# Nanobody substitutions against a LAGLIDADG domain-containing protein

The target is a bacterial homing endonuclease LAGLIDADG domain-containing protein.

Target sequence: MIMWTVVYMAQSKDVANQLQELLSNEGILVKLRPISKNHENNDNYFEVLVPEAEVEEAHSVIIETGY

Starting nanobody, numbered sequentially along the chain: DVQLVESGGGLVQPGGSLRLSCAASGRTFGIDIMGWFRQAPGKEREFIGAIRIRSGKAYYAVSEKGRFTISRDNSKNTLYLQMNSLRPEDTAVYYCAALVLIPYGGYYVPQIYWGQGTLVTVSS

All structures and binding effects here are computed predictions, not laboratory measurements.

## Step 1: Y104->K

What happens when lysine replaces Y104 in the binder's CDR3?

Result: Predicted binding is weaker, so Y104 stays. The tyrosine rests against target M9 and hydrogen-bonds to target E47. Lysine could in principle pair with that acid, but the variant has no reliable binding pose.

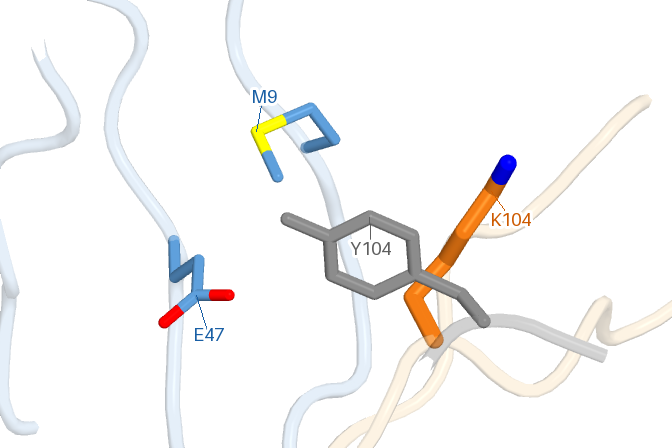
Y104->K overlaid on the earlier pose near target M9 and E47, with the old side chain gray, the new one orange and target residues blue. The close-ups each come from a single predicted structure, whose polar contacts are dashed; the discussion ignores those that don't recur across predictions.

## Step 2: A97->I

How does the binder respond to isoleucine at A97, where CDR3 begins?

Result: Predicted affinity falls, and A97 is kept. Alanine only grazes target I63, and the isoleucine variant cannot be placed with confidence. There may be too little room for a branched side chain.

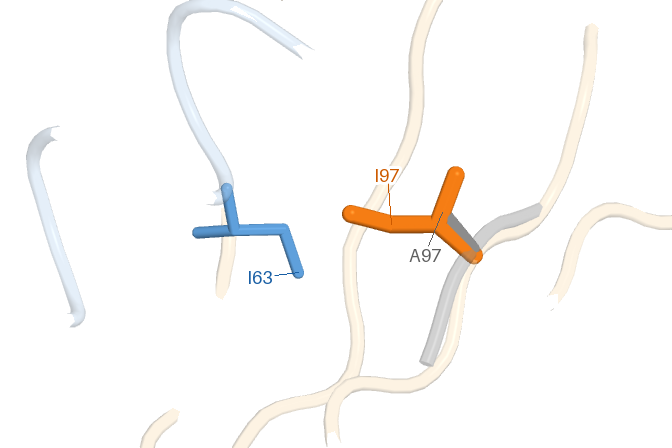
A97->I superimposed on the earlier pose beside target I63.

## Step 3: D32->N

Does neutralizing D32 in the binder's CDR1 matter?

Result: The substitution is predicted to be tolerated, with binding about unchanged, and is not adopted. A glancing contact with target H59 becomes a hydrogen bond, while binder F37 loses contact with target E64. The two effects may cancel.

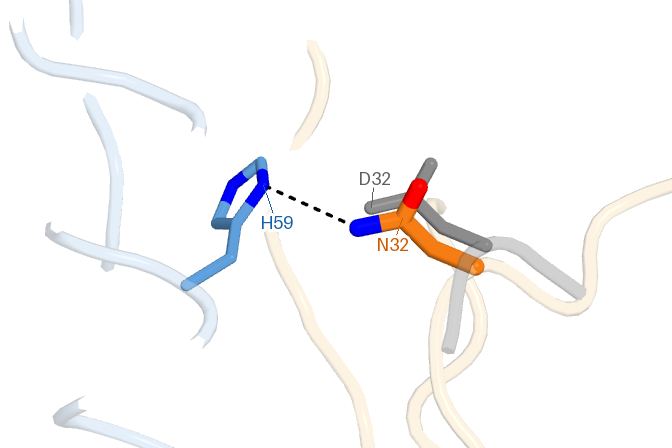
D32->N next to target H59.

## Step 4: I33->A

What follows from trimming the binder's CDR1 residue I33 to alanine?

Result: The modelled interaction gets weaker, so I33 remains. Isoleucine lies against target helix residues H59 and I63. A methyl group probably cannot cover that surface, though the variant's pose is uncertain.

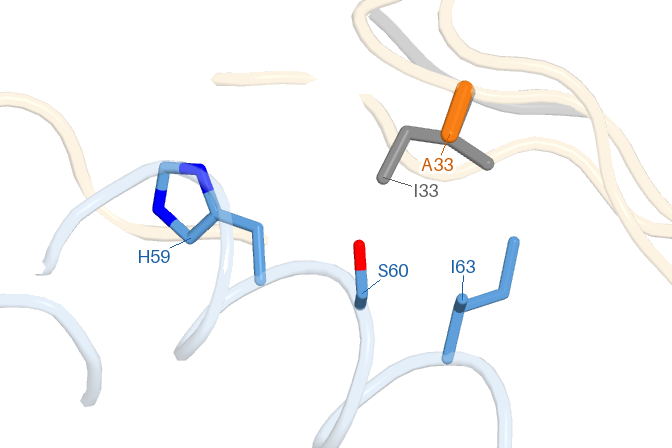
I33->A with target H59, S60 and I63.

## Step 5: L101->S

How does serine compare with leucine at binder position 101 in CDR3?

Result: Serine is predicted to be damaging, and L101 is retained. Leucine leans on target H59, whereas the variant yields no dependable pose. A small polar group likely sacrifices packing against the histidine ring.

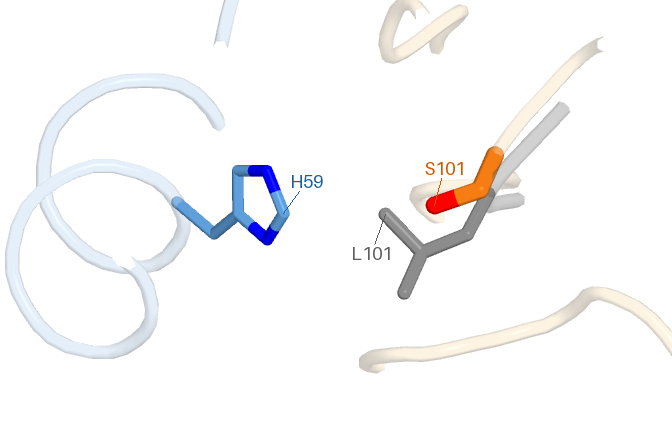
L101->S beside target H59.

## Step 6: R52->Y + I53->W + Y108->R

What is the joint effect of R52->Y + I53->W in the binder's CDR2 and Y108->R in CDR3?

Result: The modelled interface improves, and all three enter the working design. Position 52 trades a hydrogen bond to target S60 for ring packing against target E56. Neither residue at 53 makes a lasting target contact. Y108 brushes target V6 and V7, and R108 only V6.

Elsewhere, binder D32 gains a hydrogen bond to target H59, binder R45 gains one to the backbone of target G66, and binder I33 reaches target S60. Binder P110 and I112 lose target Y8 and I63, respectively. No single substitution can be credited.

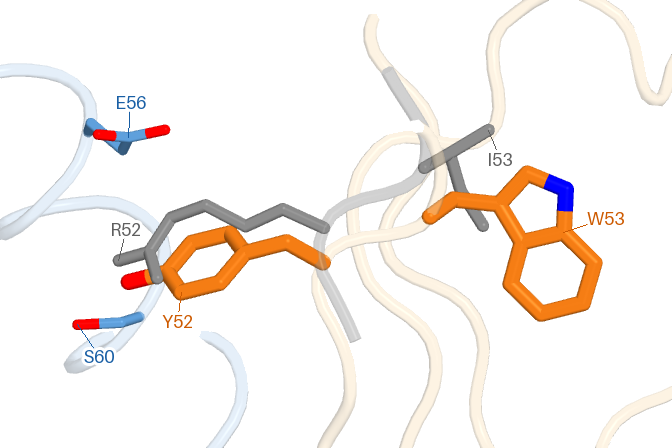
R52->Y + I53->W with target E56 and S60.

## Step 7: V109->P

What does proline do in place of the binder's CDR3 residue V109?

Result: Predicted affinity falls sharply, so V109 stays. Valine sits against V6 on a target strand, and the proline variant has no trustworthy pose. Its constrained backbone may prevent the loop from lying along that strand.

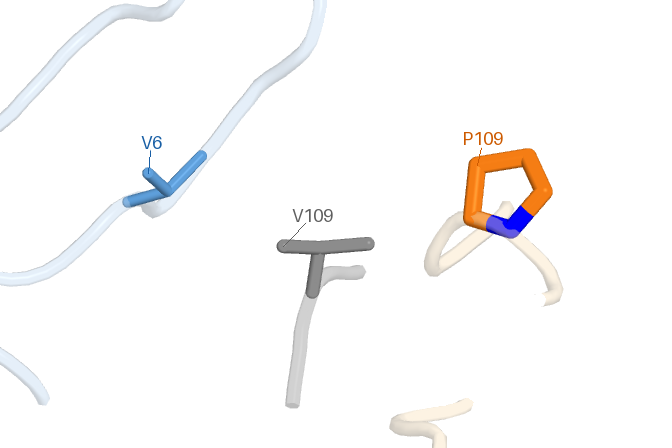
V109->P laid over the earlier pose near target V6.

## Step 8: P110->N

How does asparagine fare at the neighboring binder residue, P110?

Result: Predicted binding is much weaker, and the substitution is dropped. Proline nestles among target V7, H59 and I62, while the variant's placement is unresolved. A polar amide plausibly suits this largely nonpolar site poorly.

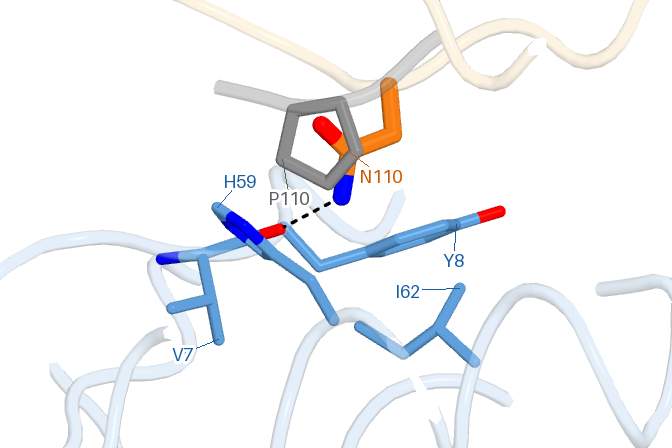
P110->N among target V7, Y8, H59 and I62.

## Step 9: Y104->R

What changes with arginine at binder position 104?

Result: The modelled interface deteriorates, leaving Y104 in place. Its contacts with target M9 and E47 vanish, and arginine finds no stable partner, although binder V109 picks up target M9. Positive charge here apparently cannot replace the ring and hydroxyl.

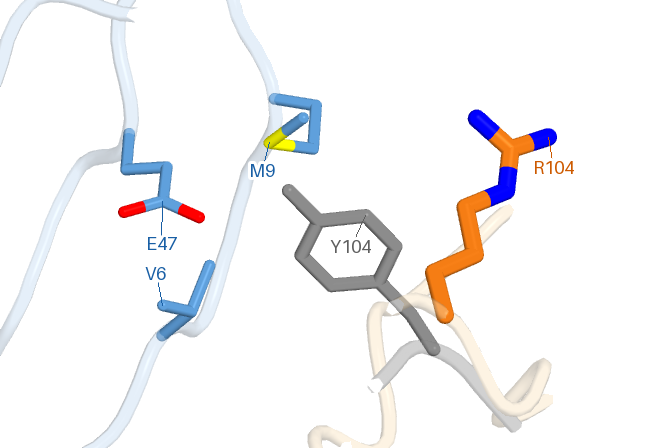
Y104->R with target V6, M9 and E47.

## Step 10: Y107->K

What if the binder's CDR3 residue Y107 becomes lysine?

Result: Predicted affinity falls, so the working design keeps Y107. Tyrosine covers target strand residues T5 and V6. The variant cannot be positioned reliably, but a flexible, charged chain probably offers poorer packing than a flat ring.

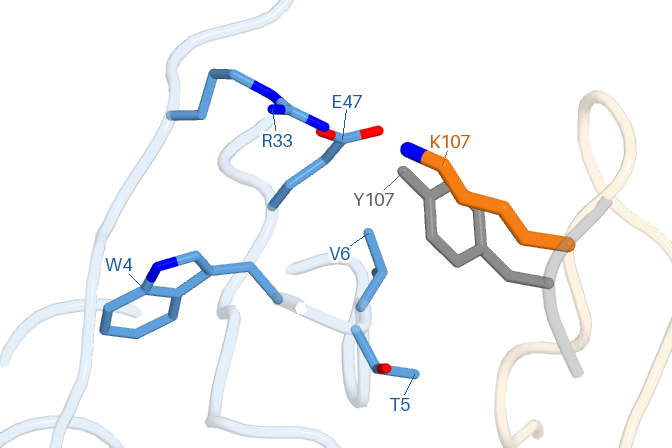
Y107->K near target W4, T5, V6, R33 and E47.

## Step 11: Y104->K

How does lysine at binder position 104 behave in the current working design?

Result: The modelled interaction again gets weaker, and Y104 stays. Lysine merely skims target M9 and lacks the hydrogen bond to target E47, while binder V109 loses target V6. As with arginine, the nearby acid does not yield a salt bridge.

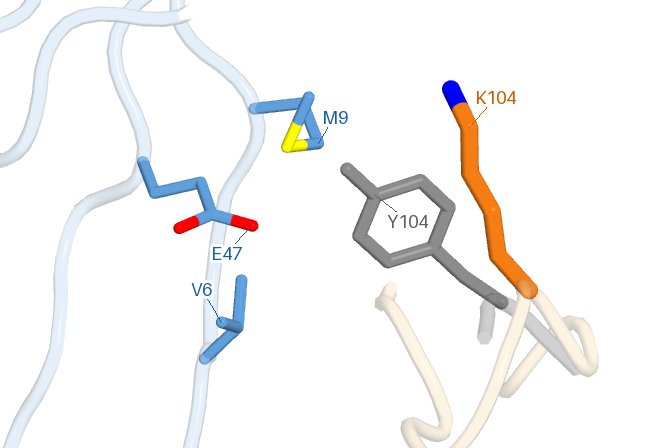
Y104->K beside target V6, M9 and E47.

## Step 12: G105->R

What comes of placing arginine at G105 in the binder's CDR3?

Result: Predicted binding is much stronger, and R105 joins the working design. Glycine has no persistent target contact, whereas arginine forms a salt bridge with target E47. Binder Y104 also gains packing against that acid, though binder R45 loses its bond to target G66. The benefit likely comes from adding a charge pair while preserving the tyrosine.

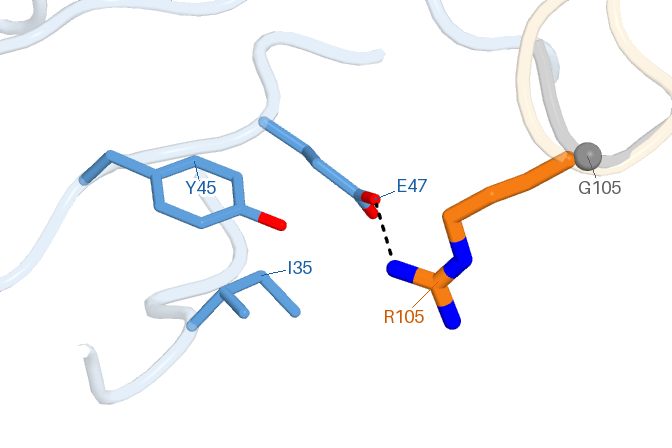
G105->R with target I35, Y45 and E47.

## Step 13: Y104->F

What happens when binder Y104 loses its hydroxyl to become phenylalanine?

Result: This is predicted to be severely damaging, so tyrosine is kept. Phenylalanine still meets target M9 but loses the packing against target V6 and E47 and the hydrogen bond to E47. Binder V109 shifts from target V6 to M9. The hydroxyl appears to anchor this part of the loop.

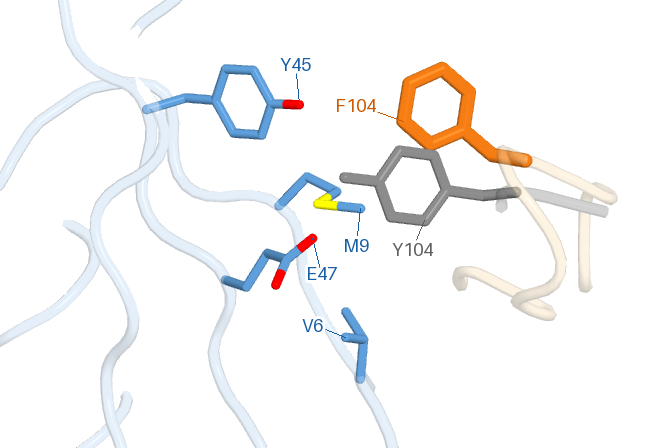
Y104->F among target V6, M9, Y45 and E47.

## Step 14: V109->F

How does enlarging binder V109 to phenylalanine affect the design?

Result: The modelled interface deteriorates greatly, and V109 remains. Phenylalanine keeps target V6 and adds target Y8 and M9, but binder Y104 loses target V6 and both its interactions with target E47. The larger ring seems to displace a more valuable neighbor.

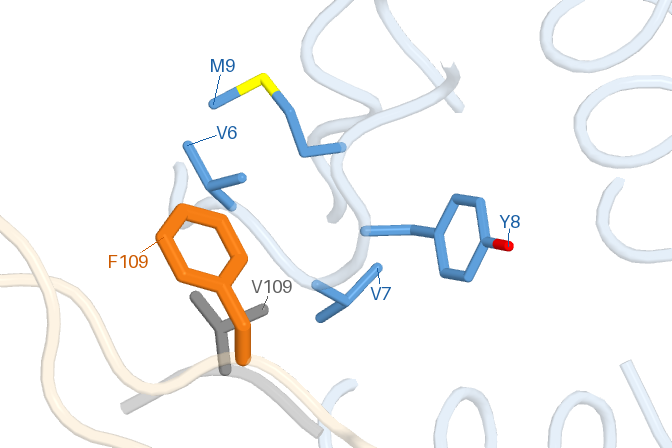
V109->F alongside target V6, V7, Y8 and M9.

## Step 15: P110->A

What is the effect of alanine at binder position 110?

Result: Predicted affinity rises, and A110 is carried forward. Proline at this stage contacts target V7 and H59. Alanine instead touches target I62 and forms a backbone-to-backbone hydrogen bond with target V7, possibly using the amide hydrogen that proline lacks. Asparagine has that hydrogen too, so a small nonpolar side chain probably also matters.

Binder V109 gains target V7, while binder Y104 loses target V6. Target G66 gains packing from binder F37 and a hydrogen bond from binder R45, but loses binder I112.

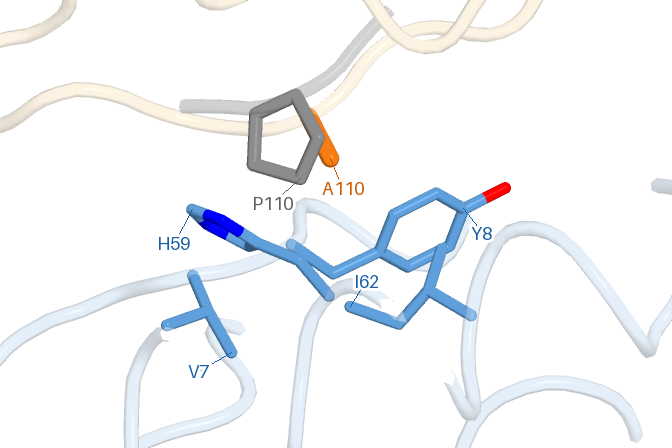
P110->A with target V7, Y8, H59 and I62.

## Step 16: A110->Y

How does tyrosine compare with alanine at the same binder position?

Result: The modelled interaction gets far weaker, so A110 stays. Alanine's close fit with target V7 and I62 gives way to an uncertain pose. A bulky ring may hold the two backbones apart.

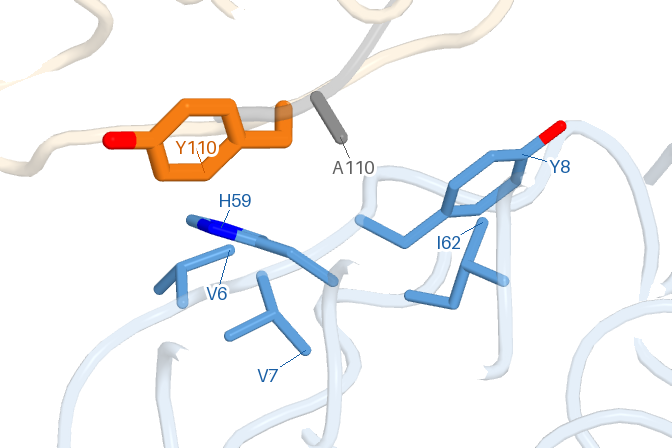
A110->Y near target V6, V7, Y8, H59 and I62.

## The final design

The best design carries R52->Y + I53->W + G105->R + Y108->R + P110->A. Its interface is confidently modelled, and predicted binding is much stronger than at the start.

Final sequence: DVQLVESGGGLVQPGGSLRLSCAASGRTFGIDIMGWFRQAPGKEREFIGAIYWRSGKAYYAVSEKGRFTISRDNSKNTLYLQMNSLRPEDTAVYYCAALVLIPYRGYRVAQIYWGQGTLVTVSS

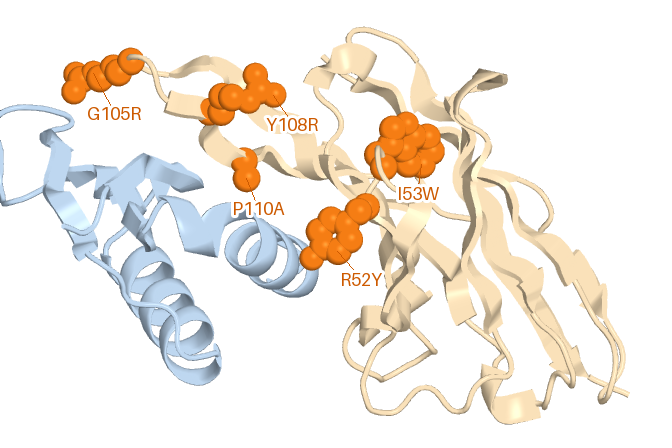
The whole final complex, with the target pale blue, the binder pale orange and side chains that differ from the start as orange spheres.

## What this target wants from a binder

Along the target's strands, the predictions favor tyrosine at binder 104 for target M9 and E47, tyrosine at 107 over target T5 and V6, compact valine at 109, and alanine at 110 for backbone pairing with target V7. They also favor arginine at 105, although its salt bridge to target E47 is not among the final model's contacts, leaving its role less certain.

Against the target's helix, they favor substantial hydrophobic side chains at binder 33 and 101, both contacting target H59. Binder L99, I112, Y59 and the framework residues F37, F47 and W114 add packing, though none is varied. Binder Y52 is supported only as part of a combined change.

The predictions argue against bulk at binder 97, 109 or 110, proline at 109, asparagine at 110, positive charge at 104 or 107, shrinking 33 or 101, and removing the hydroxyl of Y104.